The target is a histidine phosphatase family protein from Rhodobacterales. Its binding site is built mostly from loops and forms a pocket rich in arginine and histidine, with a tryptophan and several prolines nearby.

Target sequence: MSLTLVLIRHAKSDWDNPLLDDHDRPLNDRGRHAAPRIGAWLRDTGINPEQVICSTARRTQETWSGIASQLPDPVTASYSNAIYHADPATILTKIQQADTSPLAIIGHNPGIGSIAYALCAKPPTHPKFGFYPTGASLILRFDVENWAQIEPGMGEVIAFTVPRDLKPEPS

The starting design is a 67-residue minibinder: MKYNIYRFRIYYKKLGEWFTLIVYVPVEEDEEPKEQLEQLKDDINDLLIVFKKENGLPKILFGEYIN

Modelled complex:
Amino acid sequence: MSLTLVLIRHAKSDWDNPLLDDHDRPLNDRGRHAAPRIGAWLRDTGINPEQVICSTARRTQETWSGIASQLPDPVTASYSNAIYHADPATILTKIQQADTSPLAIIGHNPGIGSIAYALCAKPPTHPKFGFYPTGASLILRFDVENWAQIEPGMGEVIAFTVPRDLKPEPS
Amino acid sequence: MKYNIYRFRIYYKKLGEWFTLIVYVPVEEDEEPKEQLEQLKDDINDLLIVFKKENGLPKILFGEYIN
Repeated sequence: MSLTLVLIRHAKSDWDNPLLDDHDRPLNDRGRHAAPRIGAWLRDTGINPEQVICSTARRTQETWSGIASQLPDPVTASYSNAIYHADPATILTKIQQADTSPLAIIGHNPGIGSIAYALCAKPPTHPKFGFYPTGASLILRFDVENWAQIEPGMGEVIAFTVPRDLKPEPS
Repeated sequence: MKYNIYRFRIYYKKLGEWFTLIVYVPVEEDEEPKEQLEQLKDDINDLLIVFKKENGLPKILFGEYIN
């Protein structure tokens, strides 16, 4: 009788190639190491997403790839251009249209951090929550029957982390 | 108060213009300037995109720690 939502901002991206368009910019070395650690954290928390909606941007796809490498039998992500730099209302609409739980959304600030704030009944006390830095990951639980019932303020915070909090060697 | 100081050159390709942005970040224990610089690039880029969605995407040409 509860739904679980995971809201993830892509891991740290690479700025070494000025010729790339934003959509094509990949993770940097730190981001490539952080993504599997986020995956291990989800696994260790007992969260194995059954639906993943991921922005089409290269850095969000690479973040999911790293996360998925640490999950047992990971699902195939749905890649959505609609959530590429989407505002929080667009992200909420995608959540409300989801099919299964747990649901993971991998997106971009300020939209992903804003919807994370908006959905919490009480925001986490973590000092980085307000910044929602690259790799920030929030787990929310909702006591509702389906995703269409999700509204701002309804989410119980289960956990929040940033890559700096995570162990360097996942598994 | 002490600050790490960063300089960014930002190019808005569709308008053919560029800007210089100077950012002051209070010094925090255990945070290296290289790590702050990378995080700032991601944060600044995201903010600039929201401001200029319909006119194309801005591009950070470079950013540097200048203390």

All the structures here are predictions, and each effect on binding comes from a calculation rather than an experiment.

The binder meets the site mainly through its first helix. Its Asp42, Asp43 and Asp46 face the target's Arg9 and Arg25, its Lys41 and Asn45 lie against the target's Trp15, and its Ile49 and Val50 reach the target's His85 and Pro110. A binder loop and the third strand add further contacts. Each candidate is made from, and compared with, the running best, which is initially the starting design.

The first candidate is K41R, at the helix lysine that rests on the target's Trp15. The change is computed to be unfavorable, and the binder can no longer be placed with confidence. Arginine keeps the charge, so its bulkier tip may be the difficulty.

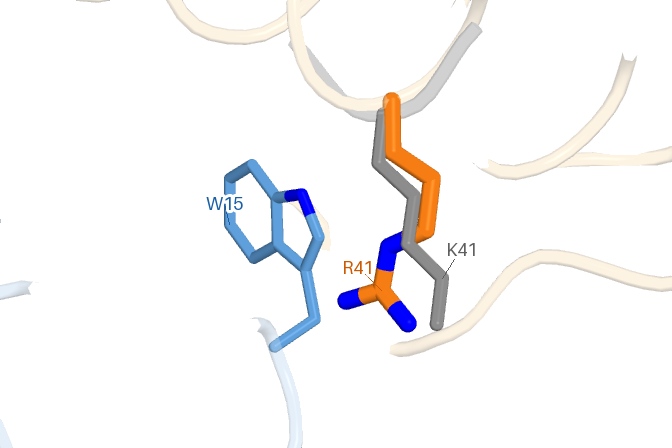
K41R beside the target's Trp15, with the old side chain in gray, the new one in orange and the target in blue. Throughout, dashed lines are the polar contacts of just the one model drawn; the description keeps to bonds found in a majority of the models.

Q39Y replaces a helix glutamine that lies against the target's Pro133 and hydrogen-bonds to both the backbone and side chain of Thr134. This is computed to be unfavorable, with no reliable pose. An aromatic ring probably cannot reproduce the fit of the slim amide.

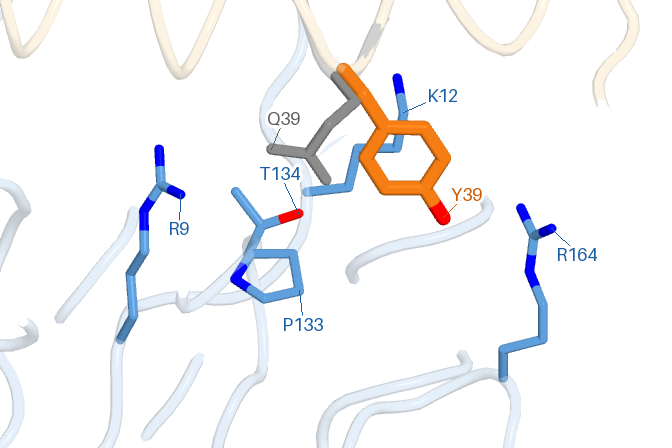
Q39Y with the target's Arg9, Lys12, Pro133, Thr134 and Arg164.

E35L/E38D/I60K alters the binder's Glu35, which pairs with the target's Arg30; its Glu38, which meets the target's Lys12 and Asn28; and its third-strand Ile60, which touches the target's Trp15. The combination is computed to be unfavorable and leaves the pose uncertain. Removing an acid and adding a lysine may suit this basic surface poorly, though no single change can be blamed.

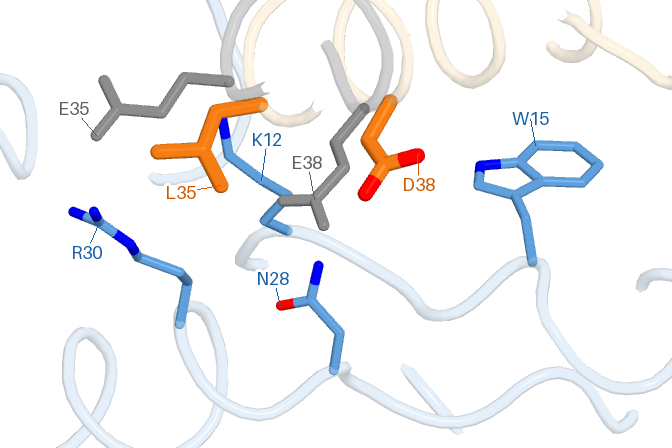
E35L and E38D with the target's Lys12, Trp15, Asn28 and Arg30.

In Q39F/D43Q/I49T, the Thr134-binding glutamine changes along with the binder's Asp43, salt-bridged to the target's Arg9, and its Ile49, which contacts the target's Asp22 and His85. The computed effect is unfavorable. There is no dependable pose to interpret, although the loss of polar anchors is a plausible cause.

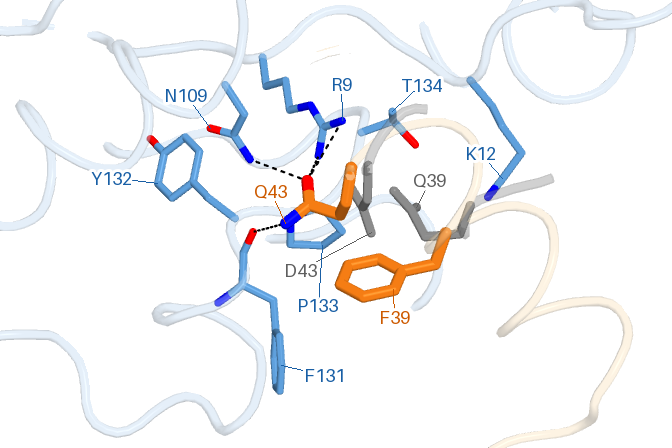
Q39F and D43Q among target residues including Arg9, Lys12, Asn109, Pro133 and Thr134.

D43A, on its own, removes the carboxylate that this helix position offers the target's Arg9. It is computed to be strongly unfavorable, and no convincing complex emerges. Since nothing else changes, the salt bridge looks important for seating the helix.

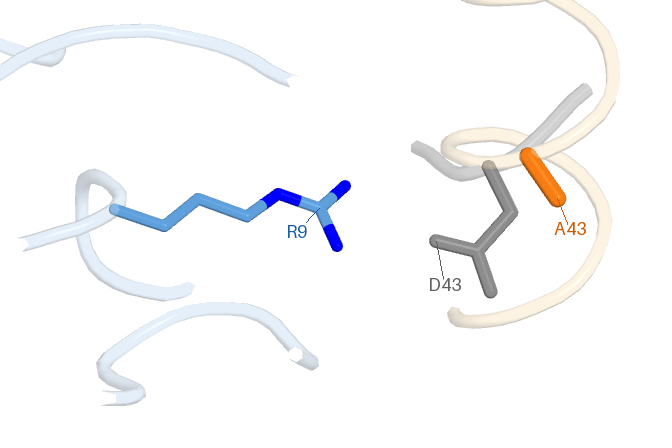
D43A beside the target's Arg9.

E38D shortens the helix glutamate that leans on the target's Lys12 and hydrogen-bonds to Asn28. The result is computed to be roughly neutral, and the starting design stays the running best. Aspartate still touches Lys12 but loses the bond to Asn28, which suggests that this bond contributes little.

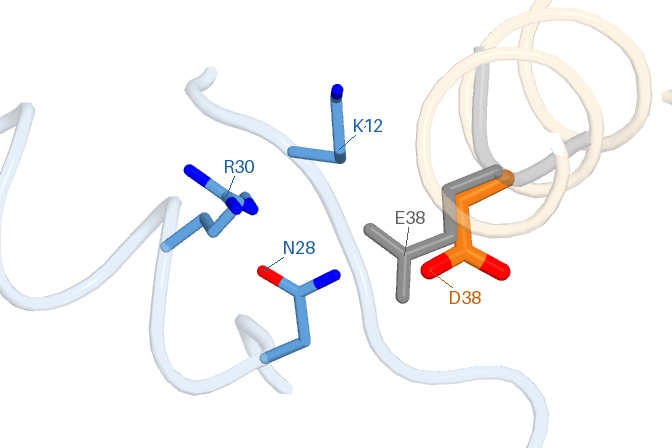
E38D with the target's Lys12, Asn28 and Arg30.

D46E lengthens a helix aspartate that pairs with the target's Arg9 and touches Asn109. This change is computed to be favorable and is carried forward. Glutamate keeps those contacts, hydrogen-bonds to the target's His10 and the backbone of Asn109, and settles against His85 and His108, while the binder's Ile49 slips off the target's Asp22. The extra methylene apparently carries the same charge deeper, to polar partners that aspartate cannot reach.

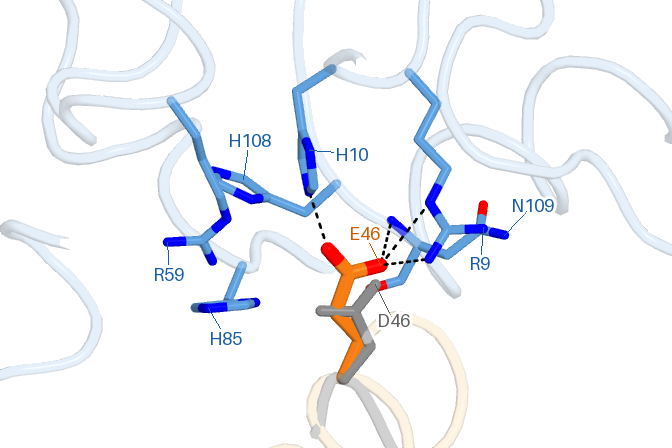
D46E with the target's Arg9, His10, Arg59, His85, His108 and Asn109.

Q39E turns the amide beside the target's Pro133 and Thr134 into an acid of similar shape. It is computed to be unfavorable. Yet glutamate retains the hydrogen bonds and adds salt bridges to the target's Arg9 and Lys12, so the local contacts do not explain the result. Shifts elsewhere may matter: alongside some gains, the binder's Asp30 loses the target's Arg164, and its Ile60 leaves the target's Trp15.

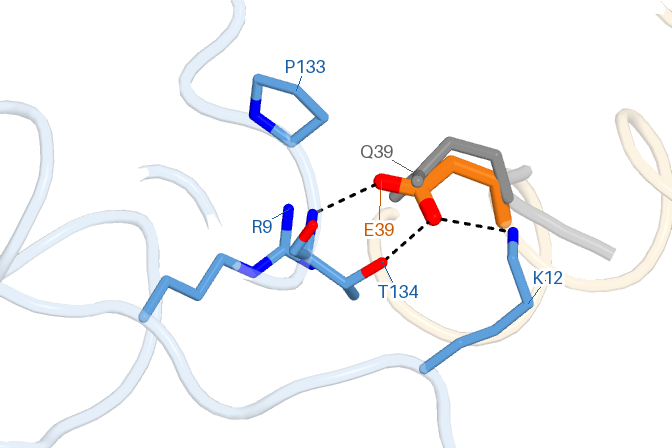
Q39E with the target's Arg9, Lys12, Pro133 and Thr134.

E46I/V50L/I60W replaces the pocket glutamate together with the binder's Val50, on the target's Pro110, and its Ile60, on the target's Trp15. Together they are computed to be strongly unfavorable, and the binder has no trustworthy placement. Isoleucine cannot make the glutamate's polar bonds, but the two enlarged side chains could also interfere.

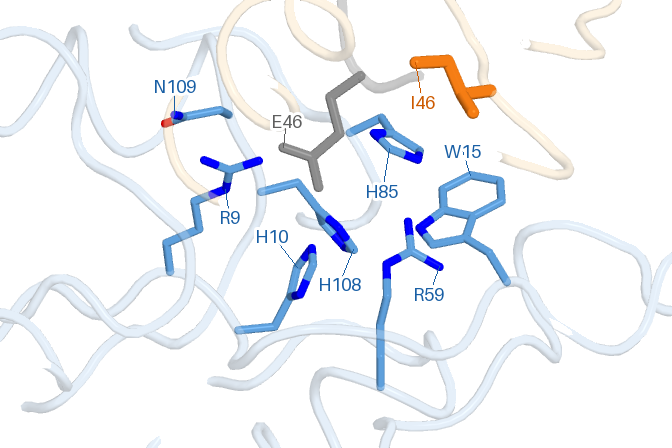
E46I, laid onto the earlier design's pose, with target residues including Arg9, His10, His85, His108 and Asn109.

K41L puts a purely hydrophobic side chain in place of the lysine on the target's Trp15. Computed to be favorable, it joins D46E in the running best. Leucine keeps the Trp15 contact, the binder's Glu35 and Gln39 pick up the target's Lys12, and its Ile49 regains the target's Asp22. The indole probably needs only the lysine's hydrocarbon stem, and shedding a positive charge may help near so basic a site.

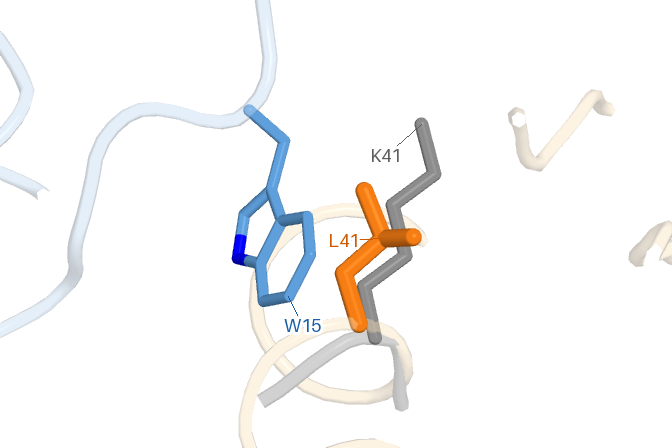
K41L beside the target's Trp15.

K34Q neutralizes a helix lysine that has no persistent contact with the target. Its computed effect is essentially neutral, and it is not kept. The glutamine only grazes the target's Arg30, while the binder gains a salt bridge from Asp42 and loses one from Glu35. This position seems too peripheral to matter much.

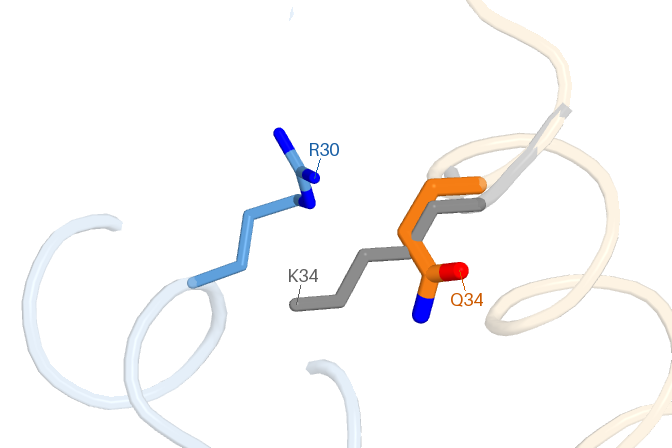
K34Q near the target's Arg30.

W18P/L41Q/I49Q changes a binder loop tryptophan with no lasting target contact, the leucine on the target's Trp15, and the isoleucine on the target's Asp22 and His85. The set is computed to be favorable, and all three changes are carried forward. The new proline stays off the target, Gln41 still lies on Trp15, and Gln49 keeps only His85. The binder's Gln39 also loses its bond to the backbone of the target's Thr134. These contacts do not account for the gain, and no one change can take the credit.

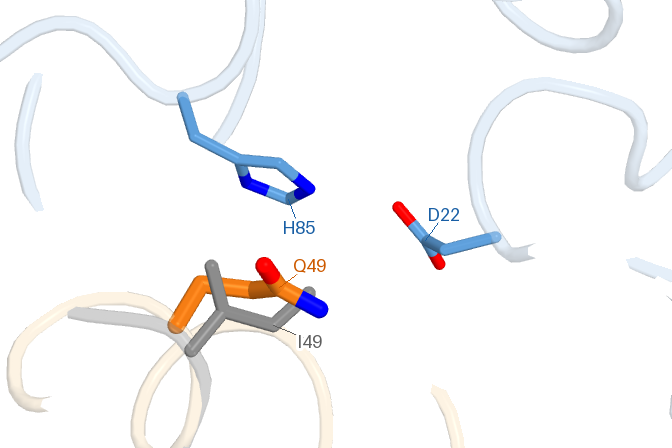
I49Q with the target's Asp22 and His85.

Y12S trims a tyrosine in the binder's first strand that makes no steady contact with the target. It is computed to be strongly unfavorable. Serine makes no such contact either, so the interface offers no explanation; the ring may instead support the binder's own fold.

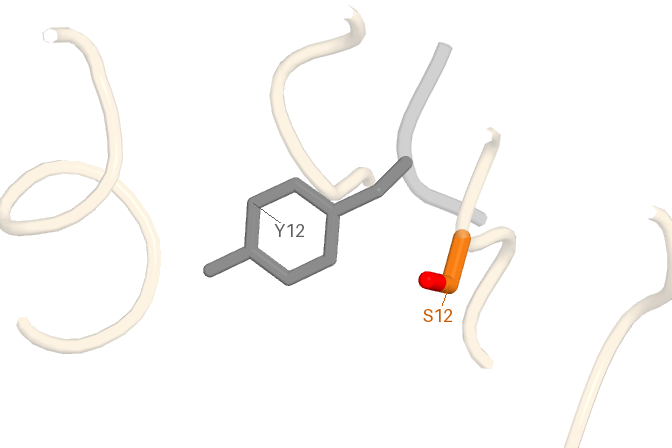
Y12S in the binder, with no target residue close enough to be drawn.

D42E/V50L/I60V lengthens the helix aspartate that hydrogen-bonds to the target's Arg9, Ser13 and Trp15, and also alters the side chains on the target's Pro110 and Trp15. The computed outcome is strongly unfavorable. Glu42 gains salt bridges to the target's Arg25 and Arg59 but loses the backbone-mediated bonds with Arg9 and Ser13. Leu50 stays on Pro110, whereas Val60 no longer holds Trp15. New charge pairs apparently do not make up for a disturbed fit, though the three effects cannot be separated.

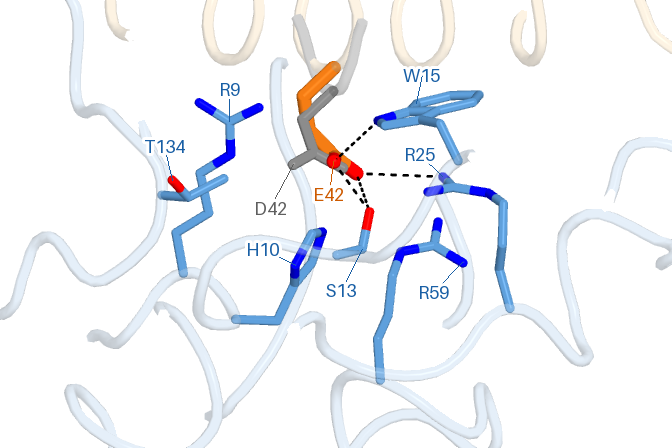
D42E with the target's Arg9, His10, Ser13, Trp15, Arg25, Arg59 and Thr134.

D30Q/E35N/K52R involves a loop aspartate that brushes the target's Arg164, a helix glutamate paired with the target's Arg30, Arg164 and Lys167, and a helix lysine that skims the target's Tyr84 and His85. This candidate is computed to be strongly unfavorable. Gln30 makes a backbone hydrogen bond to Arg164 and Asn35 bonds to Arg30, but the salt bridges at position 35 vanish, and Arg52 finds no stable partner. Losing two acids beside a basic patch is a likely cause.

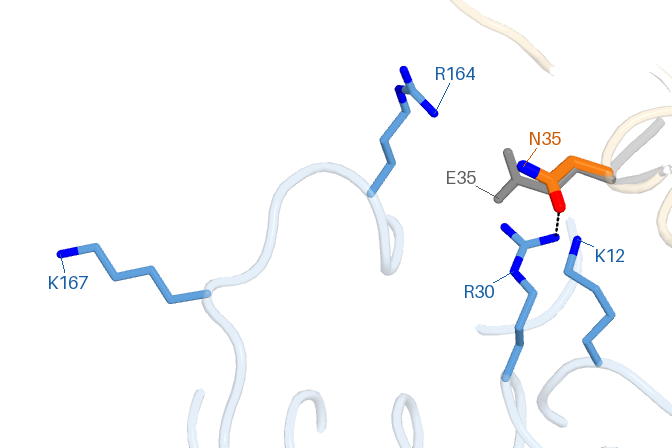
E35N with the target's Lys12, Arg30, Arg164 and Lys167.

F51A removes a phenylalanine ring from the binder's helix, at a position with no regular target contact. The change is computed to be strongly unfavorable. The interface hardly alters, apart from the binder's Gln49 reaching the target's Asp22, so the ring may serve to brace the helix against the rest of the binder.

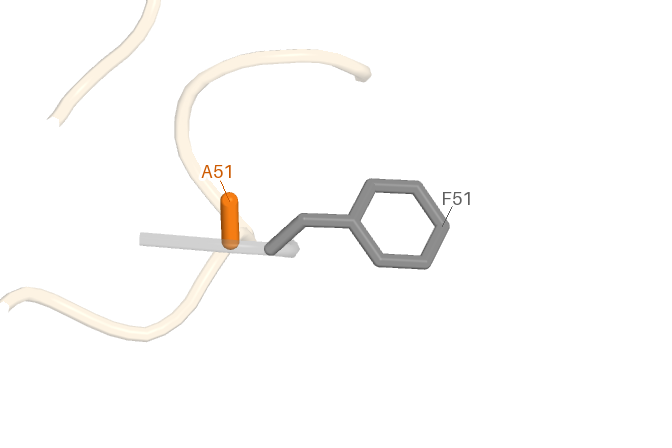
F51A in the binder, with no target residue near enough to be shown.

E31V/K34Q/Q49F combines changes at a loop glutamate lightly touching the target's Lys128, the peripheral helix lysine, and the glutamine on the target's His85. It is computed to be favorable and becomes the running best. Phe49 spans the target's Asp22 and His85, Val31 just brushes the target's Arg164, and Gln34 stays clear; the binder's Glu28 also gains a salt bridge to Lys128. A broad ring against histidine is an appealing explanation, and K34Q alone was neutral earlier, but Q49F is not isolated from the other changes.

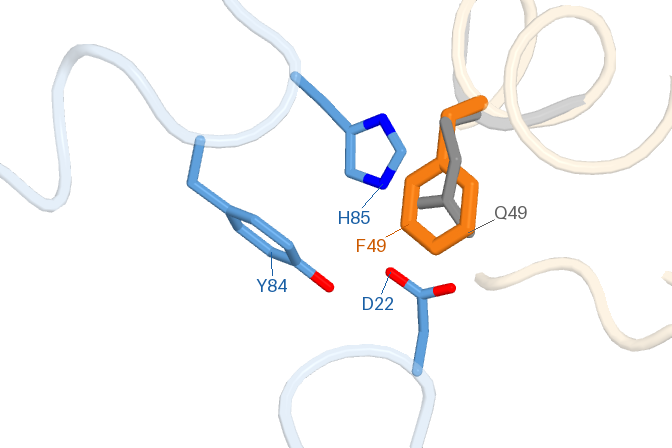
Q49F with the target's Asp22, Tyr84 and His85.

Q39H replaces the glutamine that now hydrogen-bonds to the target's Lys12 and Thr134 and rests against Pro133. Histidine here is computed to be unfavorable. It holds Lys12 but lets go of Pro133 and Thr134, and the binder's Asp42 loses its backbone bond to the target's Arg9. The rigid ring seems unable to bridge both sides as the flexible amide does.

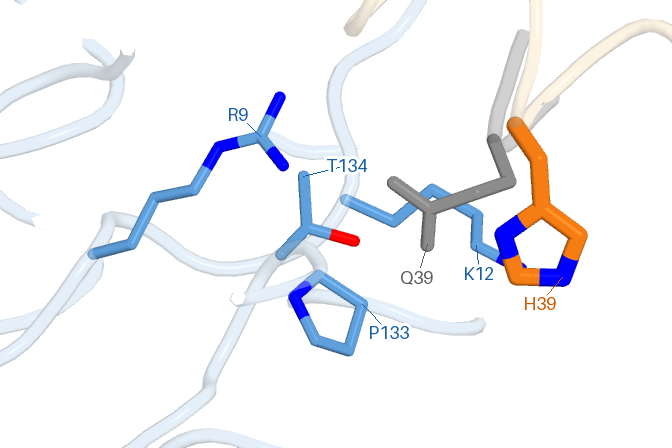
Q39H with the target's Arg9, Lys12, Pro133 and Thr134.

Q39F/Q41H/L61A changes that same glutamine, the glutamine on the target's Trp15, and a third-strand leucine in faint contact with the target's Pro18. The trio is computed to be strongly unfavorable. Phe39 touches only the target's Lys12, His41 remains on Trp15, and Ala61 falls out of contact. Other polar contacts shift, with the binder's Glu35 losing the target's Arg164. The missing hydrogen bonds at position 39 fit the earlier results there, though the other changes may contribute.

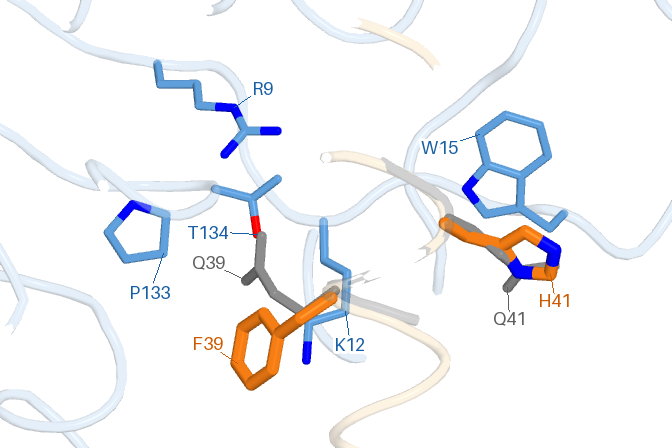
Q39F and Q41H with the target's Arg9, Lys12, Trp15, Pro133 and Thr134.

The best design overall is the one produced by E31V/K34Q/Q49F. Relative to the start it carries W18P/E31V/K34Q/K41Q/D46E/I49F, and it is computed to be far more favorable, with a confidently predicted interface.

Final sequence: MKYNIYRFRIYYKKLGEPFTLIVYVPVEEDVEPQEQLEQLQDDINELLFVFKKENGLPKILFGEYIN

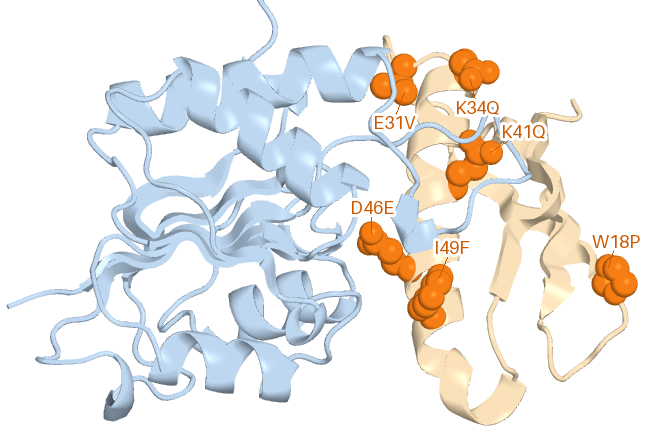
The whole final complex, with the target in pale blue, the binder in pale orange and the side chains that differ from the start as orange spheres.

For this target, the predictions favor a helix that presents acids of suitable length to the basic pocket. On the binder, that means Asp43 against the target's Arg9, and glutamate rather than aspartate at 46 to reach the target's His10 and Asn109. The best design also retains Asp42 at the target's Ser13 and Trp15, and Glu35 at the target's Arg30 and Arg164, although both were varied only alongside other changes. At binder position 39, neutral, flexible glutamine is preferred to every replacement tried, linking the target's Lys12 to Pro133 and Thr134.

Around this polar center, the predictions favor uncharged packing: leucine or glutamine at 41 and isoleucine at 60 on the target's Trp15, valine at 50 on its Pro110, and phenylalanine at 49 over its Asp22 and His85. Of these, only leucine at 41 is supported by an isolated change. The things to avoid are positive charge at 41, a ring or an acid at 39, loss of the pocket carboxylates, and truncation of the binder's Tyr12 or Phe51, which appear to matter without holding the target directly. Extra salt bridges alone do not ensure better predicted binding; charge seems to help when the side chain carrying it also fits.